The target was an AraC-type DNA-binding domain-containing protein from Eubacteriales, possibly just one domain of it.

Target sequence: MNTTTLKSVFKAVYGMPIASYMKEYRMKLASNMLLQEDKSISELAAAVGYKSQSKFTSAFRDIFQILPTAYQKQVSYTNALANA

Starting minibinder sequence: SESVAEQVREALAAGDTDRALVILMNLVNYLLGDIDDDGDYYDYDEDDVREDGEDALEMLEENADNLDPETRDTLIKIYRVLLSQ

Predicted structure:
């Protein structure tokens, strides 16, 4: 089986391209790390395998419809209220 | 300086399944060669990328019981196809 056939079979079975599946999984990991850790956005990008923070930021927004910095600020605010 | 296989083993031994999965997915992107995603992932400059893939498949089949079974089975299938080329 070549890579073209692999991509077609994967999409038929999983309902999305391989690249989309792995991108979504990386972004879910990133969102969970934001809930549990005080990382910079560049550290977060590296932790989920992105060398480019700008590419990571674009991917995160594509999946969650919010920038990582805005999400991080909301998590920090919510945590501050919970600990007050 | 650590090989990809060593990094995966270390992550799995530490119970860091998330990091192990990221490393495994980076290697899939590299072995695939034609990525539709415009991500800028890890660079694999070493000539033994195929050997790293073979080691990753062995670890998935033998030592990755703490991964989600559906995710593990998906990665096994992908690696088997990529390495058969």
């Amino acid at each position: 089986m070549n890579t073209t056939t692999l991509k077609s079979v994967f999409k038929a079975v999983y309902g999305m391209p391989i690249a989309s599946y792995m991108k979504e999984y990386r972004m879910k990991l990133a969102s969970n790390m934001l809930l549990q850790e005080d990382k910079s956005i560049s550290e977060l990008a590296a932790a989920v395998g992105y060398k480019s923070q700008s590419k990571f930021t674009s991917a995160f927004r594509d999946i969650f419809q919010i920038l990582p910095t805005a999400y991080q600020k909301q998590v920090s605010y919510t945590n501050a209220l919970a600990n007050a | 300086s650590e090989s990809v296989a060593e990094q995966v083993r270390e992550a799995l031994a530490a119970g860091d399944t998330d990091r192990a999965l990221v490393i495994l997915m980076n290697l899939v992107n590299y072995l695939l060669g034609d990525i539709d995603d415009d991500g800028d992932y890890y660079d694999y400059d070493e000539d033994d990328v195929r050997e790293d893939g073979e080691d990753a498949l062995e670890m998935l089949e033998e030592n990755a019981d703490n991964l989600d079974p559906e995710t593990r089975d998906t990665l096994i299938k992908i690696y088997r196809v990529l390495l058969s080329q």

All structures and binding outcomes described here were computed, not measured.

The first mutant, Asp43Glu, was predicted to leave binding about the same. In a binder loop, Asp43 had only grazed the target's Lys51, and the longer glutamate reached it to form a salt bridge. Such pairs may gain little when exposed to water. The starting design was retained.

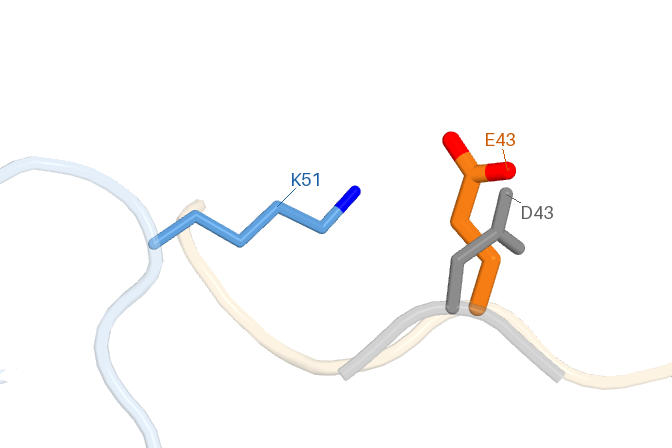
Asp43Glu beside target Lys51, with the old side chain gray, the new one orange and the target blue. These views use one predicted model apiece and draw its polar contacts as dashes; the text goes by what most predictions agree on, which may be fewer bonds.

Met25Asp was predicted to diminish binding. From the binder's second helix, methionine had rested against target Met22 and Tyr25, whereas the mutant could not be placed reliably. That greasy patch probably made a poor home for a short, charged side chain, and the edit was dropped.

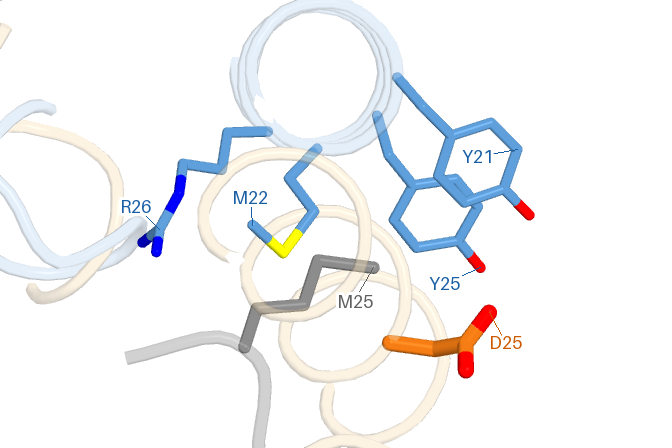
Met25Asp, laid onto the earlier pose, with target Tyr21, Met22, Tyr25 and Arg26.

Asp73Gln was computed to be highly favorable. Neither side chain, in the binder's fifth helix, touched the target steadily, but elsewhere binder Met25, Thr71 and Leu75 gained packing against target Arg26, Tyr25 and Tyr21, respectively. Removing the charge may have helped the helices settle, though the contacts did not show how. This became the best design so far.

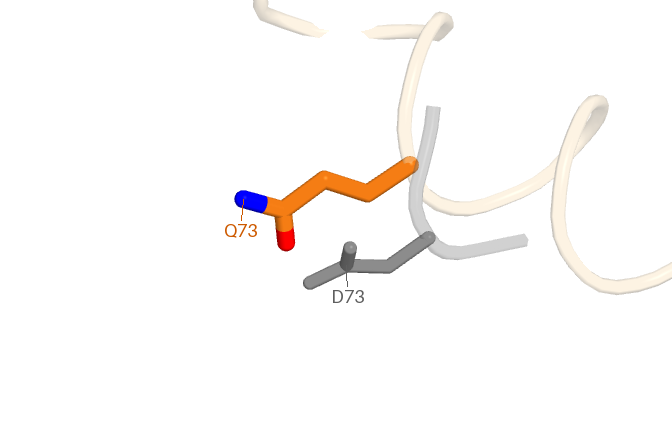
Asp73Gln, with no target residue close enough to be drawn.

Added to that design, Asp18Met, Tyr41Glu and Thr74Tyr were predicted to diminish binding sharply. Binder Met18 reached target Met33, but Glu41 traded the ring's contacts with target Arg26 and Tyr50 for a salt bridge to Lys51. Binder Tyr74 met target Phe10 and Met22, giving up a hydrogen bond to Tyr14. The pose shifted, and binder Asp40 lost hold of target Lys51. No single edit could be blamed, and none was kept.

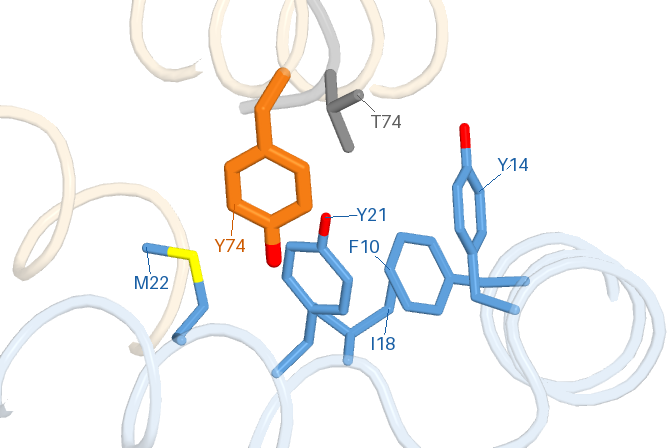
Thr74Tyr among target Phe10, Tyr14, Ile18, Tyr21 and Met22.

The mutant combining Met25Ala, Ile35Leu and Tyr41Asp was computed to be very unfavorable, and no dependable pose emerged. Binder Ile35 had made no steady contact, so the likelier cause was stripping the binder's methionine from target Met22, Tyr25 and Arg26, its tyrosine from Arg26 and Tyr50, or both.

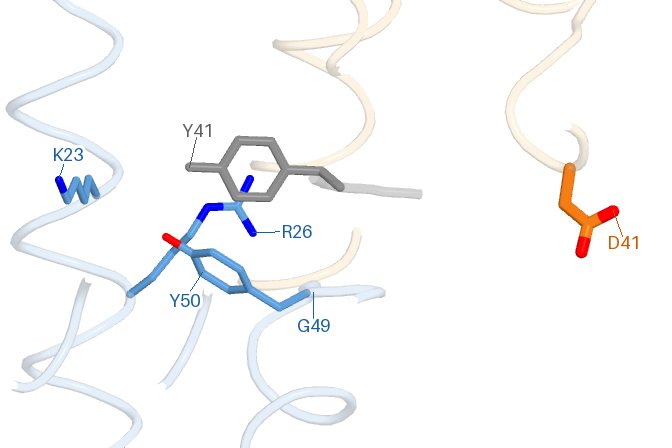
Tyr41Asp, laid onto the earlier pose, near target Lys23, Arg26, Gly49 and Tyr50.

Leu32Asn was predicted to diminish binding greatly. This leucine, in the binder's second helix, had leaned on target Ile18, and with asparagine the binder's placement became uncertain. The two side chains are similar in size, which suggested that nonpolar character was what mattered.

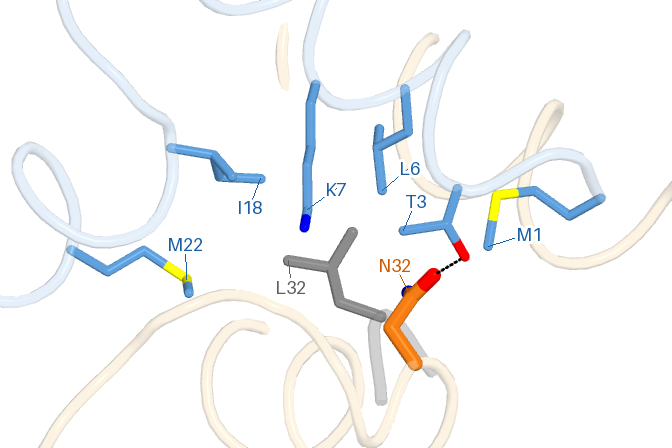
Leu32Asn with target Thr3, Leu6, Lys7, Ile18 and Met22.

Together, Val22Tyr, Met25Trp and Asp38Glu were computed to be strongly unfavorable. Binder Val22 had fitted against target Val48, and binder Met25 against target Met22, Tyr25 and Arg26, while the binder's Asp38 had made only glancing contact. The mutant had no reliable pose, perhaps because the bulky rings crowded the second helix away from the target.

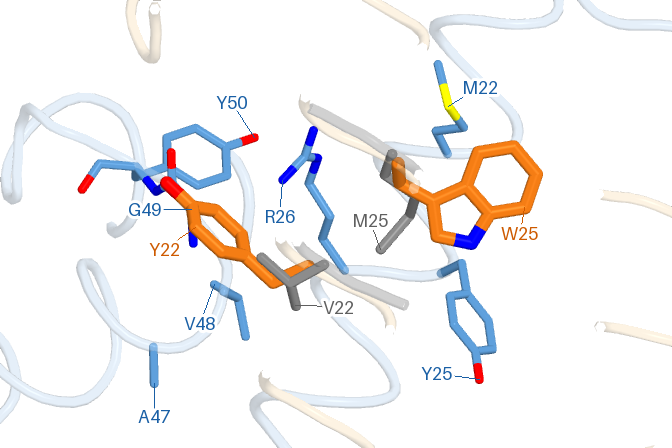
Met25Trp and Val22Tyr, laid onto the earlier pose, near target Met22, Tyr25, Arg26 and Val48.

Tyr42Lys was predicted to diminish binding. The binder's loop tyrosine had lain against target Gly49 and Lys51, but lysine found no steady partner, possibly repelled by Lys51. Despite some gains elsewhere, binder Met25 and Asn29 also lost contacts with target Arg26. Tyrosine stayed.

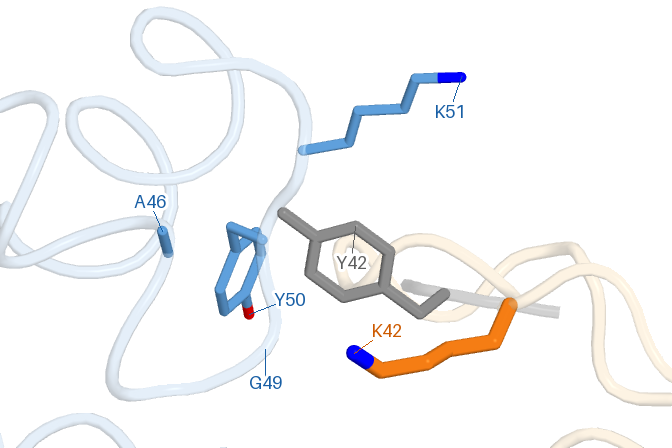
Tyr42Lys beside target Ala46, Gly49, Tyr50 and Lys51.

Next came Leu21Ala, Val22Pro and Tyr41Phe, a combination computed to be highly unfavorable. No trustworthy pose remained, and each edit offered a possible reason. Alanine shortened the side chain facing target Tyr25, proline could distort the helix opposite target Val48, and phenylalanine lacked the hydroxyl for hydrogen bonding to target Tyr50.

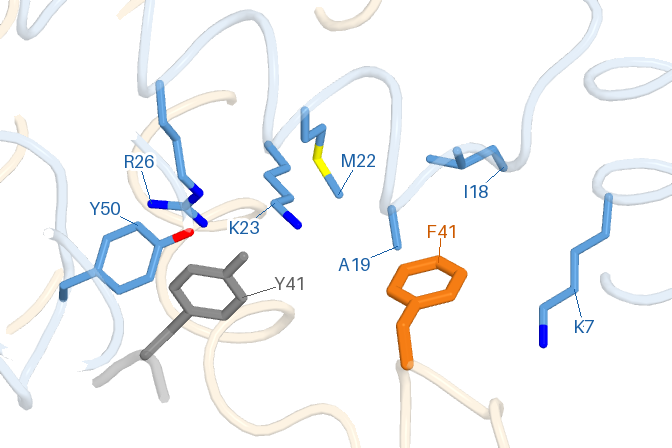
Tyr41Phe, laid onto the earlier pose, with target Met22, Lys23, Arg26 and Tyr50.

Ile78Gly was predicted to diminish binding severely. From the binder's fifth helix, isoleucine had nestled against target Phe10 and Ile18, while glycine merely brushed Leu6. Deleting the side chain probably left a hollow in the hydrophobic interface and may also have loosened the helix.

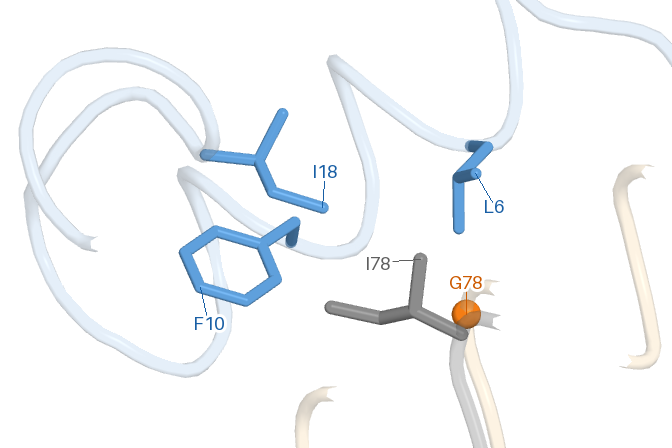
Ile78Gly facing target Leu6, Phe10 and Ile18.

Met25Arg was computed to be very unfavorable. The binder methionine's packing against target Met22, Tyr25 and Arg26 gave way to an uncertain pose. Arginine had the length, but would have brought positive charge near target Arg26. Taken with the aspartate mutant, this suggested that neither charge suited the site.

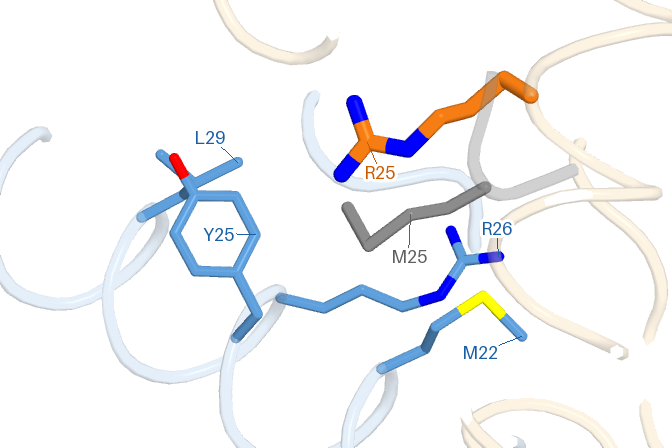
Met25Arg, laid onto the earlier pose, with target Met22, Tyr25, Arg26 and Leu29.

One position along, Asn26Lys was predicted to boost binding. The binder's asparagine had hydrogen-bonded to target Arg26. Lysine instead lay along that residue and hydrogen-bonded to the backbone of target Gly49, so its reach apparently outweighed the like charges. Binder Asp38 and Thr74 gained packing against target Tyr50 and Phe10, although binder Asn29 and Asp40 lost polar contacts. Lys26 joined Gln73 in the best design so far.

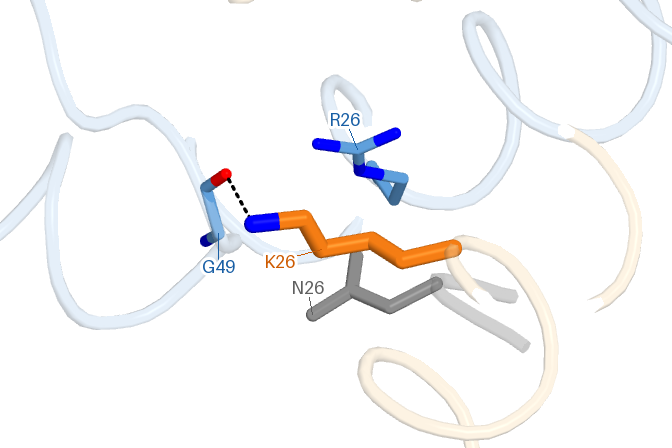
Asn26Lys beside target Arg26 and Gly49.

The mutant with Asn29Gly, Val81Met and Gln85Ser was computed to be strongly unfavorable. Binder Met81 kept valine's contacts with target Met1 and Leu6, but the short Ser85 lost the hydrogen bond to the target's Met1 backbone and the packing against Asn2. Binder position 29 stayed marginal, though glycine may have destabilized its helix. These effects could not be separated.

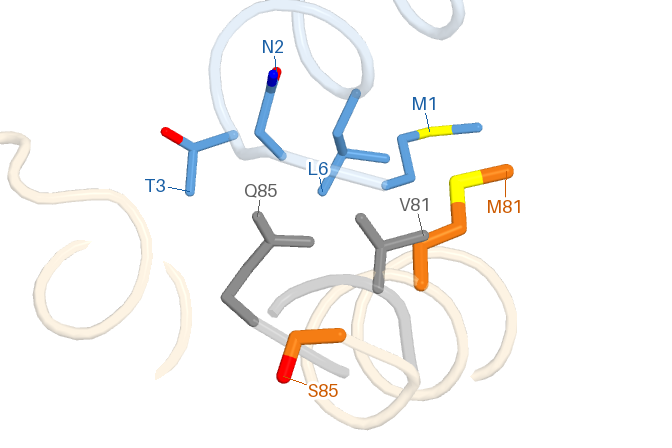
Val81Met and Gln85Ser near target Met1, Asn2, Thr3 and Leu6.

Leu82Phe was predicted to diminish binding. Leucine, late in the binder's fifth helix, had sat against target Leu6, whereas the ring only skimmed Thr3. Both are hydrophobic, so shape was the likely problem, and leucine was retained.

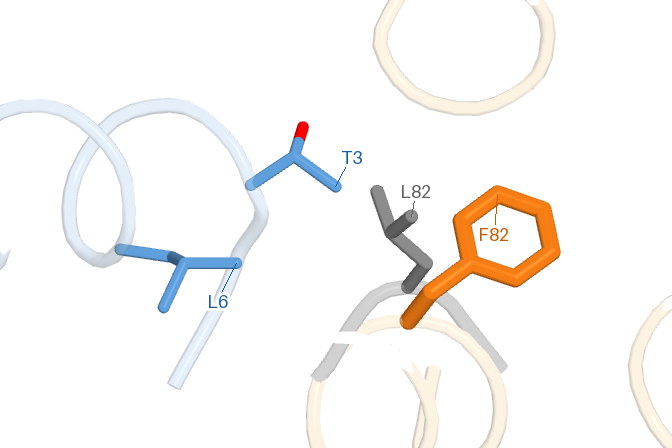
Leu82Phe with target Thr3 and Leu6.

Lys26Tyr was computed to be highly unfavorable. The binder lost its hydrogen bond to the backbone of target Gly49, and the ring hardly engaged either Gly49 or Arg26. A rigid aromatic group seemingly could not follow the path of the flexible lysine.

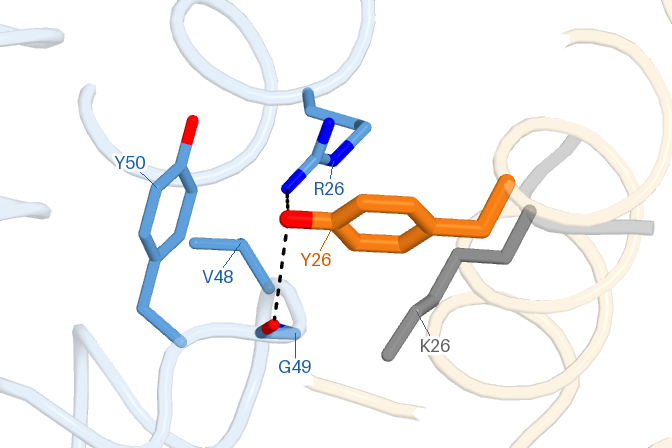
Lys26Tyr near target Arg26, Val48, Gly49 and Tyr50.

At the binder's C-terminus, Gln85Leu was predicted to diminish binding. Leucine found target Leu6 but gave up glutamine's contact with Asn2 and hydrogen bond to the Met1 backbone. Contacts also rearranged along the binder's fifth helix, where Thr74 switched its hydrogen bond from target Tyr14 to Tyr21. The glutamine, which was kept, may have helped anchor that helix.

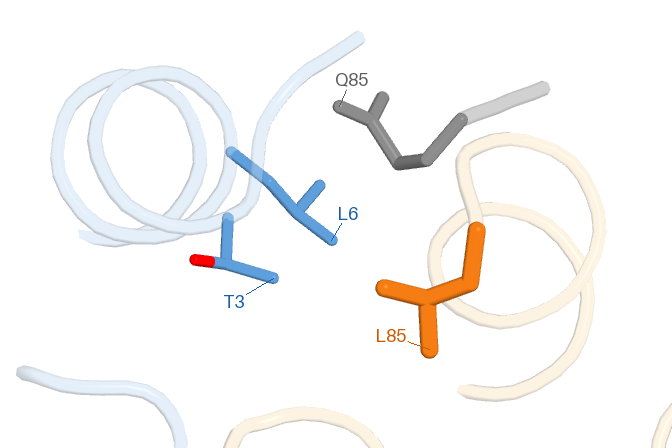
Gln85Leu, with the old binder laid onto the new pose, beside target Thr3 and Leu6.

Asp34Glu, Thr74Val and Ile78Leu together were computed to be roughly neutral. Binder Glu34 preserved the salt bridge to target Lys7. Binder Val74 kept the aromatic contacts without the hydrogen bond to target Tyr14, and binder Leu78 touched target Leu6 and Ile18 as well as Phe10. Gains and losses may have balanced, and the edits were not carried forward.

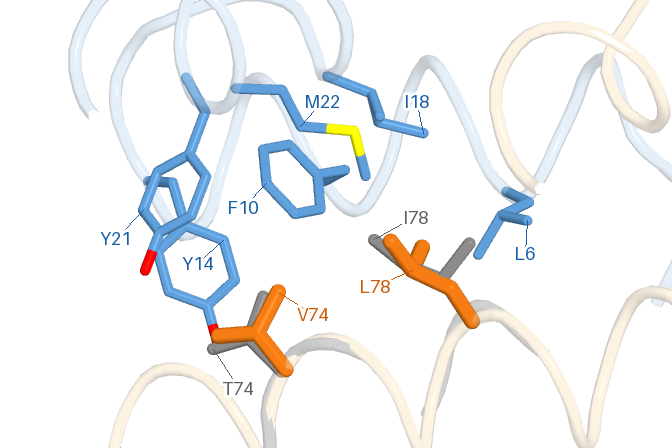
Thr74Val and Ile78Leu among target Leu6, Phe10, Tyr14, Ile18 and Tyr21.

The mutant carrying Asn29Leu, Thr71Ile and Thr74Val was predicted to boost binding. Where binder Asn29 had scarcely reached the target, leucine settled against target Ala19 and Met22. Binder Ile71 stayed on target Tyr25, and binder Val74 on target Phe10, Tyr14 and Tyr21, again without the hydrogen bond. Binder Asp68 and Glu70 gained hydrogen bonds to target Tyr25 and Tyr21. Nonpolar side chains plausibly matched this surface better, although no edit was tested alone. All three entered the best design so far.

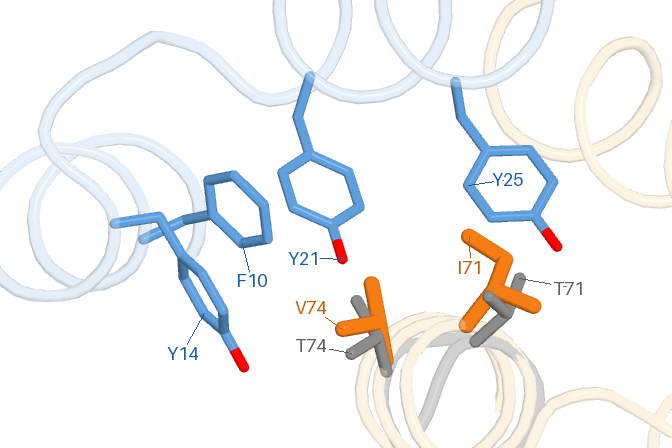
Thr74Val and Thr71Ile against target Phe10, Tyr14, Tyr21 and Tyr25.

With Asp34Tyr, predicted binding was essentially unchanged. In the binder's third helix, a salt bridge to target Lys7 was exchanged for packing against Lys7 and Ala19, apparently an even trade. Aspartate was kept.

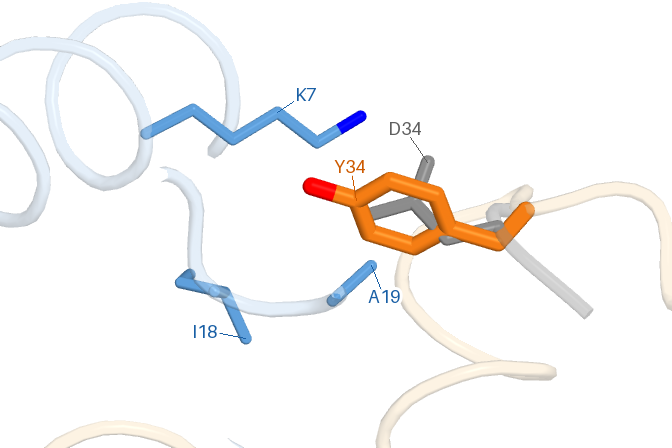
Asp34Tyr beside target Lys7, Ile18 and Ala19.

The best design overall carried Asn26Lys, Asn29Leu, Thr71Ile, Asp73Gln and Thr74Val. Its interface was modelled with confidence, and together these edits were predicted to boost binding greatly over the start.

Final sequence: SESVAEQVREALAAGDTDRALVILMKLVLYLLGDIDDDGDYYDYDEDDVREDGEDALEMLEENADNLDPEIRQVLIKIYRVLLSQ

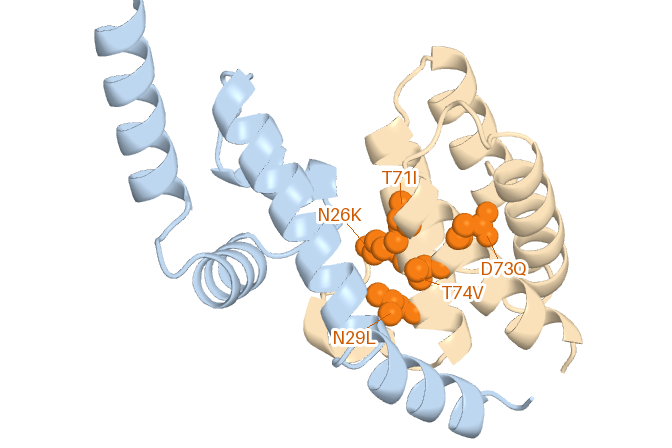
The whole final complex, with the target pale blue, the binder pale orange and the side chains that differ from the start as orange spheres.

Against this target, the predictions favored well-fitted nonpolar side chains: binder Met25 on target Met22 and Tyr25, binder Leu32 and Ile78 around target Ile18, and leucine over phenylalanine at binder position 82. As a group, binder Leu29, Ile71 and Val74 were favored over polar residues against the target's Met22 and aromatic patch.

Around that core, the predictions favored long polar side chains that reached the target's backbone, with binder Lys26 bonding to target Gly49 and binder Gln85 to target Met1. They also preferred tyrosine to lysine at binder position 42 and, strongly, glutamine to aspartate at 73, despite its lack of steady contact. Binder positions 34 and 43 tolerated the edits tried, while every mutant replacing Tyr41 fared poorly, though always alongside other edits. The binder changes to avoid, by these predictions, were charge at 25, a polar residue at 32, glycine at 78 and aromatic rings at 26 or 82.